Mutating a helical minibinder against a UPF0223 protein

The surface covered by the binder on UPF0223 protein B1NLA3E_05775, from Bacillales, consisted of a loop near the amino terminus and the helix following it. Both segments mix hydrophobic side chains with polar and charged ones. The starting design, a 67-residue minibinder, lay against them with its first and second helices.

Target sequence: MEYQYPIEIDWSTNEIVDVIKFFECVEKGYEKGIDREELMKAYRRFKEIVPGKAQEKKICAEFEETSGFSPYLTVKAGKESNGLKIIKMKKR

Starting binder sequence: SEAEEQMFALIEAMVLLLERMKQAGASEEDKKEAYSLIREAVHAYLRGEAASPELLERFERLYRRVQ

Predicted structure:
């Protein structure tokens, strides 16, 4: 794998799958675009698993460092879309 | 589907192996391989794909190495 999906061993198997699903949504946002509802659902689940802001920032920073894709900006775009169906991210 | 169930069970086995490896003080190299296997298996799972023979062989090799 060219970049790393963060995994915490404290997570159950279902939680690991759901965290990776969220990061896959972020990737799709930078590639072909991601359905807004799918992205926000994956994000809400990710926040259930990682409710602490410090840990969320660390995990997302690790992903962004190796991938170049920003989970923060992608989720922000989803929150601010005002009804857009597809979130498409621009690389820097 | 049957492929999804098989992949989920495989991921569960990989996670359990990683937990054992961390408790046993496995090398960083072996732990990296376990993380890589889990990521690849979850990717296949999310796409509804079956485990490749290569993925299974890598898992079996790691499992034997850390017995």
């Amino acid at each position: 794998m060219e970049y790393q999906y963060p995994i915490e061993i404290d997570w159950s198997t279902n939680e690991i799958v759901d965290v990776i699903k969220f990061f896959e949504c972020v990737e799709k946002g930078y590639e072909k675009g991601i359905d807004r509802e799918e992205l926000m659902k994956a994000y809400r689940r990710f926040k259930e698993i990682v409710p602490g802001k410090a840990q969320e920032k660390k995990i997302c920073a690790e992903f962004e460092e190796t991938s170049g894709f920003s989970p923060y900006l992608t989720v922000k775009a989803g929150k601010e879309s005002n009804g857009l169906k597809i979130i498409k991210m621009k690389k820097r | 589907s049957e492929a999804e169930e098989q992949m989920f069970a495989l991921i569960e086995a990989m996670v359990l192996l990683l937990e054992r490896m961390k408790q046993a003080g496995a090398s960083e190299e072996d732990k990296k391989e376990a993380y890589s296997l889990i990521r690849e298996a979850v990717h296949a799972y999310l796409r509804g794909e079956a485990a490749s023979p290569e993925l299974l062989e890598r898992f079996e090799r790691l499992y034997r190495r850390v017995q």

All structures and binding effects described here were predicted by computation, and none is an experimental finding.

At the start, binder helix 1 presented Phe8, Ile11 and Glu12 to target Thr13, Val15 to target Ile16, and Leu18 and Glu19 to target Ile9. Binder helix 2 set Tyr35 and Ile38 against target Ile7, Arg39 against target Tyr5, and Val42, Tyr45 and Leu46 around target Val17. Each variant was made from, and compared with, the best design so far, called the incumbent.

1. Predicted affinity following Leu46→Tyr turned out lower. Leu46, in binder helix 2, had rested against target Val17 and Lys21, and with tyrosine there the binder could not be placed reliably. The larger, more rigid ring may have fitted poorly against the target helix. Leucine was retained.

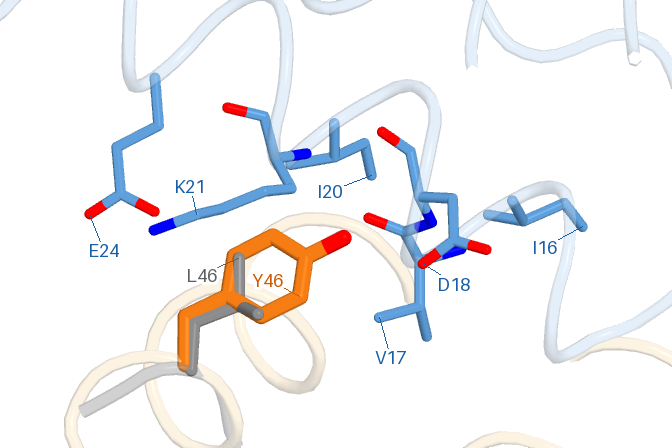
Leu46→Tyr, overlaid on the earlier pose near target Val17, Ile20 and Lys21, with the old side chain gray, the new one orange and target residues blue. Only one of the repeated predictions is pictured each time, with dashes for its possible hydrogen bonds; some don't hold up in repeat predictions, and the text doesn't count them.

2. Computationally, the binder carrying His43→Asn and Leu46→Val bound less favorably than the incumbent. Binder His43, also in helix 2, had made no consistent contact, and the variant's binding position was uncertain. Valine may have been too short to replace leucine against target Val17 and Lys21, but the effects of the two mutations could not be separated. Neither was kept.

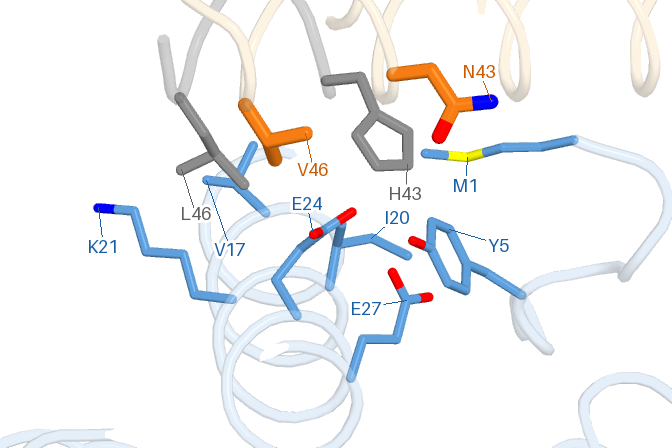
His43→Asn and Leu46→Val, with target Tyr5, Val17, Lys21 and Glu24.

3. Taken alone, Glu19→Leu gave a variant predicted to bind about as tightly as the incumbent. Both side chains reached from binder helix 1 to target Ile9. A more hydrophobic partner for that isoleucine brought no evident benefit, and glutamate stayed.

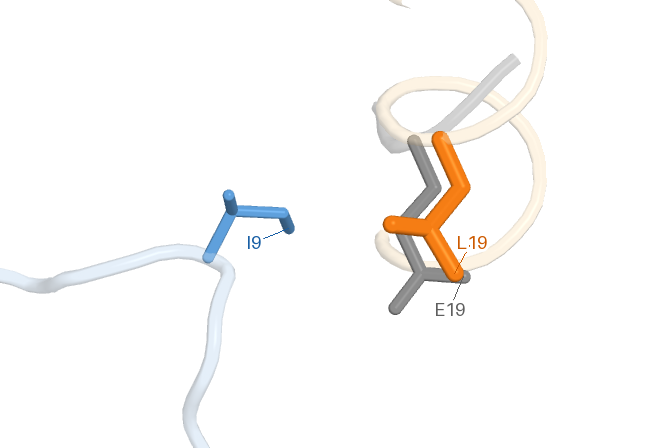
Glu19→Leu beside target Ile9.

4. The Phe8→Thr mutation was roughly neutral for modelled affinity. The ring in binder helix 1 had covered target Thr13 and Asn14, whereas the smaller threonine reached only Thr13. Meanwhile, binder Val15 met target Ile7 and binder Tyr45 formed a hydrogen bond to target Asn14, perhaps offsetting the loss. The incumbent stood.

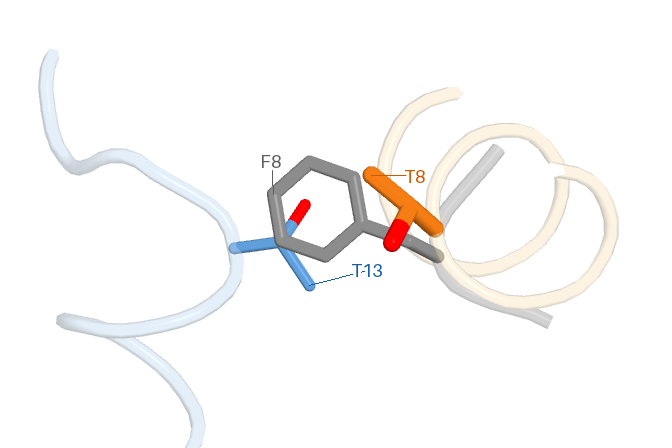
Phe8→Thr beside target Thr13, with the earlier binder overlaid on the new pose.

5. Computed affinity following Tyr35→Lys was higher. Tyrosine in binder helix 2 had leaned on target Ile7. Lysine preserved that contact and extended to target Gln4, which binder Lys32 now also met. Its flexible hydrocarbon stem may have followed the loop better, and its charge may have suited this acidic stretch of the target. This variant became the incumbent.

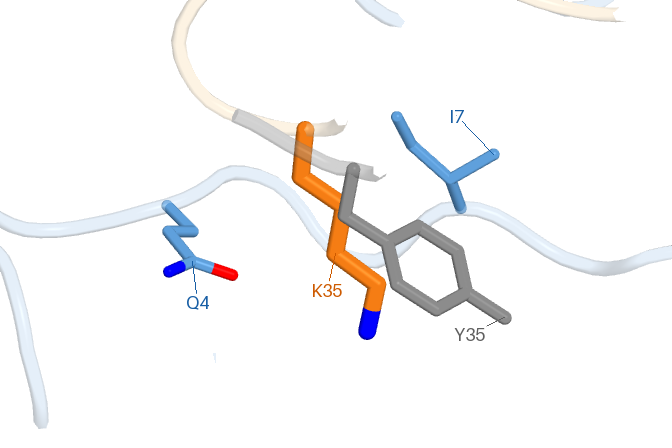
Tyr35→Lys with target Gln4 and Ile7.

6. In the calculations, the binder carrying Phe8→Thr, now alongside Lys35, bound far less favorably than the incumbent. No dependable arrangement of the complex emerged. Losing the ring over target Thr13 and Asn14 may have mattered, but the contacts did not explain why the same mutation had been tolerated earlier. A neutral result need not transfer between backgrounds. Phe8 was kept.

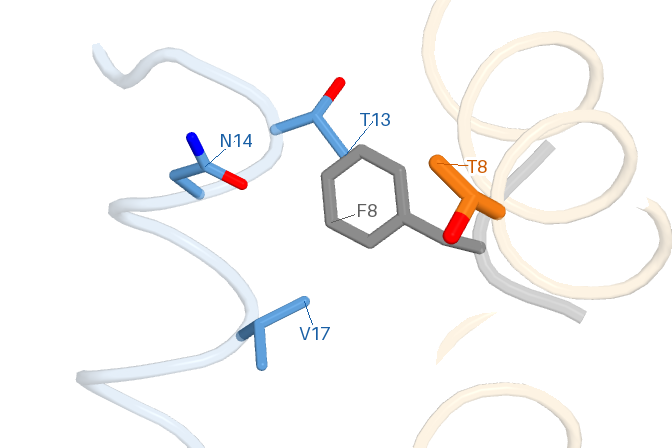
Phe8→Thr with target Thr13, Asn14 and Val17.

7. On its own, Leu18→Arg gave a variant expected to bind more tightly than the incumbent. Leu18, in binder helix 1, no longer had a persistent partner by this stage. Arginine lay against target Ile7 and hydrogen-bonded to its backbone. Loops often leave carbonyl oxygens exposed, and a long hydrogen-bond donor probably took advantage of this. Arg18 was carried forward.

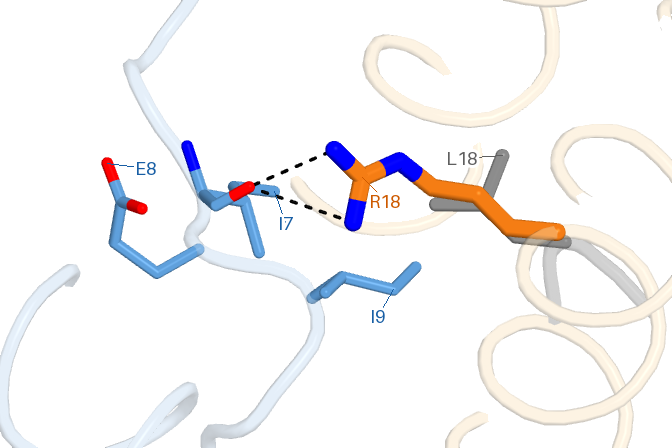
Leu18→Arg with target Ile7, Glu8 and Ile9.

8. The Glu19→Arg mutation enhanced predicted affinity. Arginine maintained the contact with target Ile9 and added hydrogen bonds to the backbone of target Ile9 and Trp11. It also reversed a negative charge beside the loop bearing target Glu8 and Asp10. Either effect might have helped, and Arg19 joined the incumbent.

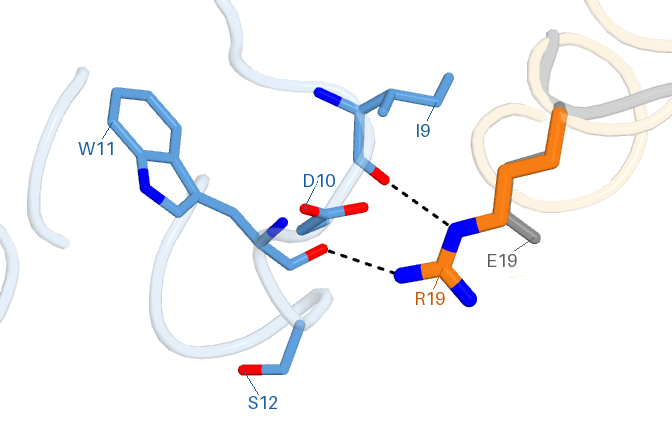
Glu19→Arg with target Ile9, Asp10, Trp11 and Ser12.

9. Modelled affinity following Arg19→Glu and Val42→Ala turned out much lower. Glutamate lost the backbone hydrogen bonds and only grazed target Ile9, while alanine in binder helix 2 kept target Ile20 but lost Val17. Binder Arg18, Lys32 and Lys35 also gave up contacts with the target loop. Gains along the target helix, including a hydrogen bond from binder His43 to Glu24, apparently could not compensate. Both mutations were discarded.

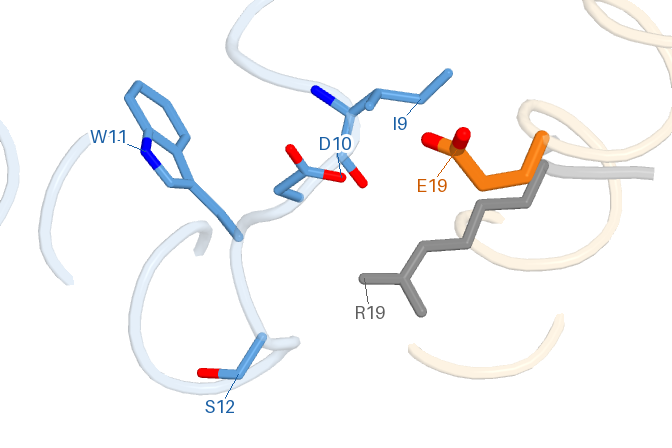
Arg19→Glu with target Ile9, Asp10, Trp11 and Ser12.

10. Computationally, the binder carrying Val15→Ile compared unfavorably with the incumbent. The larger side chain in binder helix 1 touched target Thr13 as well as Ile16, and binder Arg39 and Leu46 gained contacts. However, binder Lys32 left target Gln4, and binder Lys35 lost a hydrogen bond to the backbone of target Tyr5. The extra bulk may have shifted the binder against the loop. Valine remained.

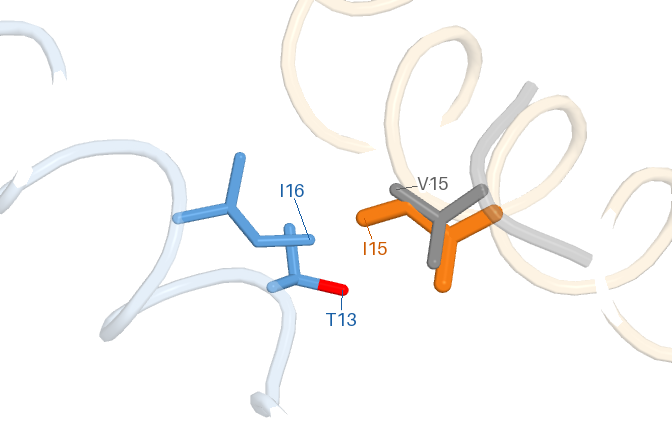
Val15→Ile with target Thr13 and Ile16.

11. Taken together, Glu40→Asp and His43→Lys gave a variant predicted to bind more tightly than the incumbent. In binder helix 2, Glu40 had sat near the like charge of target Glu2, whereas the shorter aspartate had no regular partner. Lys43 retained histidine's hydrogen bond and packing with target Tyr5, lay against target Glu24 and formed a salt bridge with target Glu27. Reduced repulsion and added attraction were both plausible causes. The pair was adopted, although binder Lys35 lost its hydrogen bond to target Tyr5 and binder Arg47 its salt bridge with target Glu24.

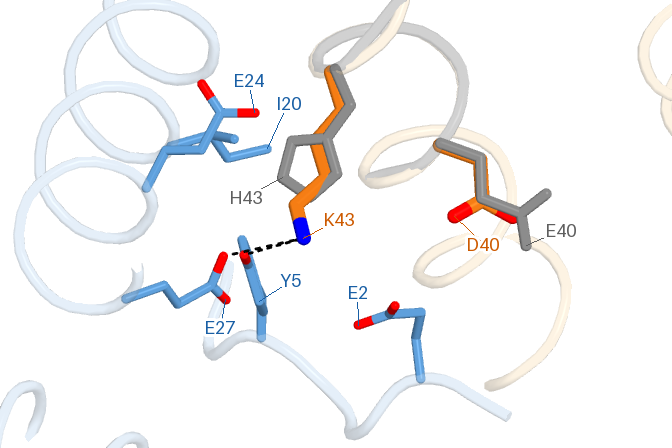
Glu40→Asp and His43→Lys, with target Glu2, Tyr5, Glu24 and Glu27.

12. The Arg18→Leu and Arg19→Glu mutations sharply reduced computed affinity. Both restored side chains touched target Ile9, but the hydrogen bonds to the backbone of target Ile7, Ile9 and Trp11 disappeared, as did that between binder Ser36 and target Gln4. Packing alone seemingly could not make up for the lost bonds and positive charge. The arginines stayed.

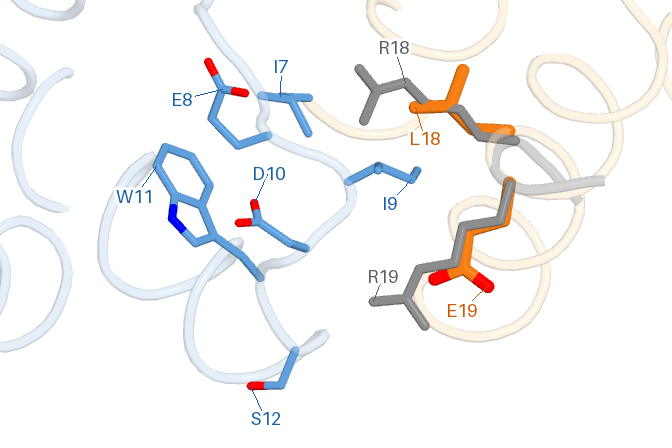
Arg18→Leu and Arg19→Glu along the target loop from Ile7 to Ser12.

13. Predicted affinity following Val42→Ala was essentially unchanged. Alanine again kept target Ile20 and lost Val17, while binder Arg47 regained its salt bridge with target Glu24. This tolerance suggested that Arg19→Glu had been the more damaging mutation in variant 9, although the backgrounds differed. Valine was retained.

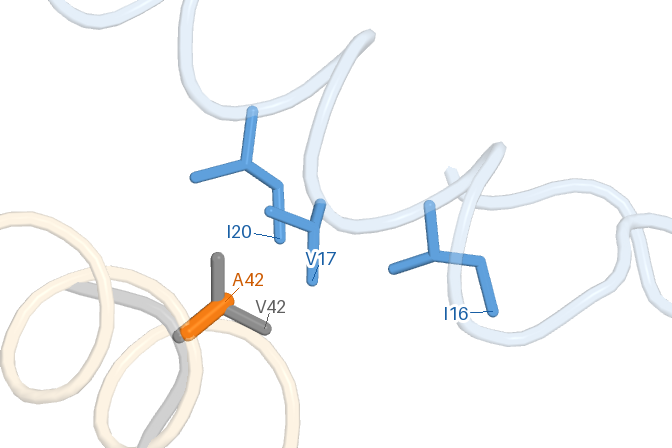
Val42→Ala with target Ile16, Val17 and Ile20.

14. In the model, the binder carrying Arg47→Lys bound comparably to the incumbent. Arginine in binder helix 2 had only brushed target Glu24, and lysine found no lasting contact. An exchange that preserved charge at the edge of the interface probably had little to disturb. It was not adopted.

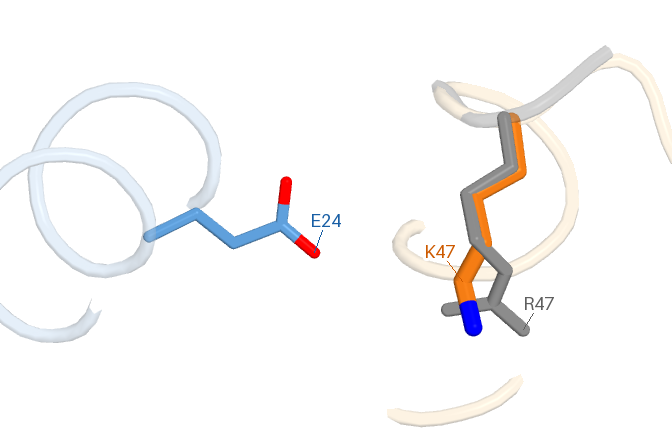
Arg47→Lys near target Glu24.

15. By itself, Arg19→Leu gave a variant expected to bind about as tightly as the incumbent. Leucine stayed against target Ile9 without the backbone hydrogen bonds, and binder Lys35 settled onto target Ile7. Those bonds therefore appeared dispensable here. Avoiding glutamate may have mattered more once Arg18 and the other mutations were present, although replacing it with leucine had not helped in variant 3. Arg19 remained.

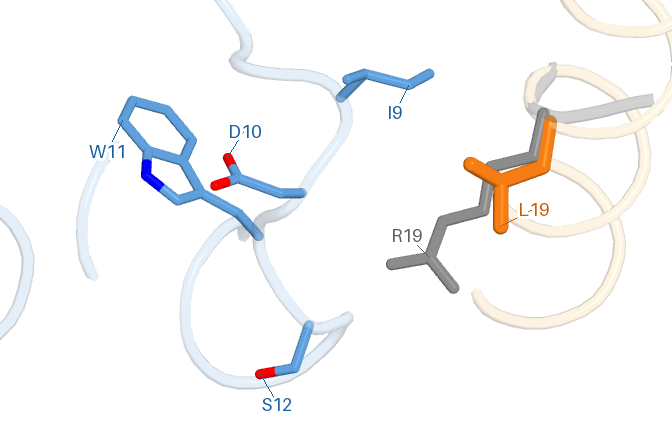
Arg19→Leu with target Ile9, Asp10, Trp11 and Ser12.

16. The Arg18→Trp and Ile38→Phe mutations greatly reduced modelled affinity. Tryptophan still touched target Ile7 but lost the hydrogen bond to its backbone and the contact with target Ile9. Phenylalanine in binder helix 2 reached target Ile16 as well as Ile7, while binder Val15 moved from target Ile16 to Thr13. Binder Ser36 lost its bond to target Gln4, though binder Lys35 gained contact with Gln4 and a salt bridge with target Glu62. The rings may have crowded the interface, but neither could be blamed individually. Both were rejected.

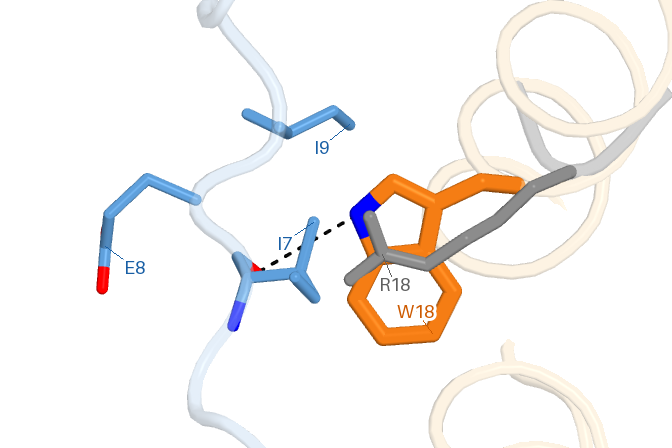
Arg18→Trp with target Ile7, Glu8 and Ile9.

17. Computed affinity following Lys35→Asp turned out lower. Lysine had made only glancing contact with target Gln4, Tyr5 and Ile7, and aspartate skimmed Gln4 and Ile7. Farther away, binder Arg18 lost its hydrogen bond and packing with target Ile7, binder Lys22 exchanged target Ile9 for a salt bridge with Asp10, and binder Val15 met target Ile9. A short acidic side chain may thus have altered how the whole loop was held. Lysine was kept.

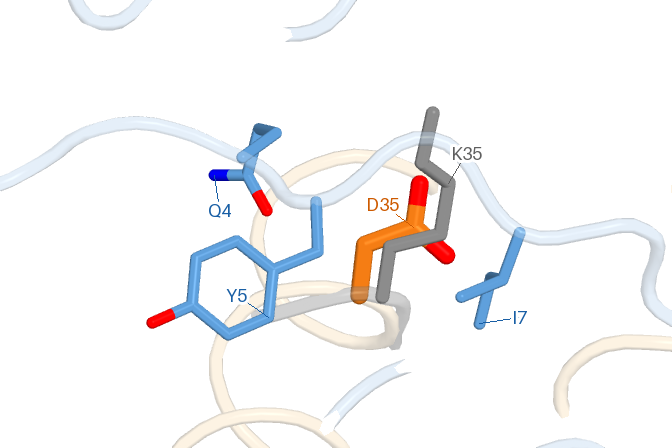
Lys35→Asp with target Gln4, Tyr5 and Ile7.

The best design overall was variant 11, which carried Leu18→Arg, Glu19→Arg, Tyr35→Lys, Glu40→Asp and His43→Lys. It was predicted to bind far better than the starting design, and its interface was modelled with confidence.

Final binder sequence: SEAEEQMFALIEAMVLLRRRMKQAGASEEDKKEAKSLIRDAVKAYLRGEAASPELLERFERLYRRVQ

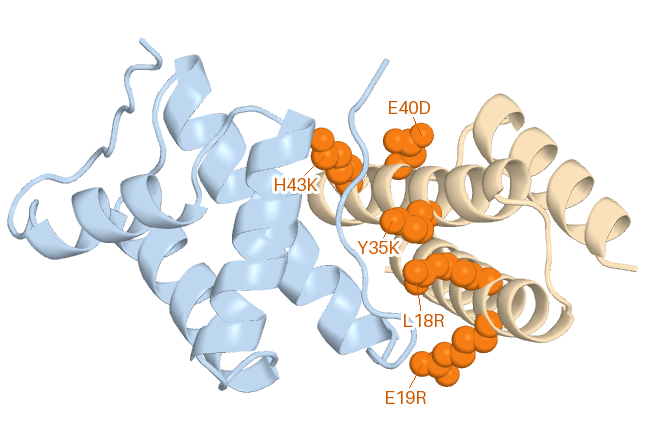
The final complex, with the target pale blue, the binder pale orange and side chains that differ from the start shown as orange spheres.

Against the target helix, the predictions favored the original hydrophobic face of the binder: Phe8 and Ile11 at target Thr13, Val15 at Ile16, Val42 and Tyr45 at Val17, and Leu46 at Lys21. Along the target loop, where binder Ile38 and Arg39 met Ile7 and Tyr5 respectively, they favored long basic side chains, namely arginine at binder position 18 to reach the backbone and lysine at 35. Position 19 accepted either arginine or leucine against target Ile9. Lysine at 43 and aspartate at 40 were favored as a pair, while alanine at 42 and lysine at 47 were each tolerated.

The predictions argued against aspartate at binder position 35, isoleucine at 15 and tyrosine at 46, and threonine at 8 was risky. They also disfavored combinations that restored glutamate at 19, paired asparagine at 43 with valine at 46, or put aromatic rings at both 18 and 38. Overall, they favored a binder that kept its hydrophobic face without added bulk and offered flexible, positively charged side chains to the target's loop and nearby acidic residues.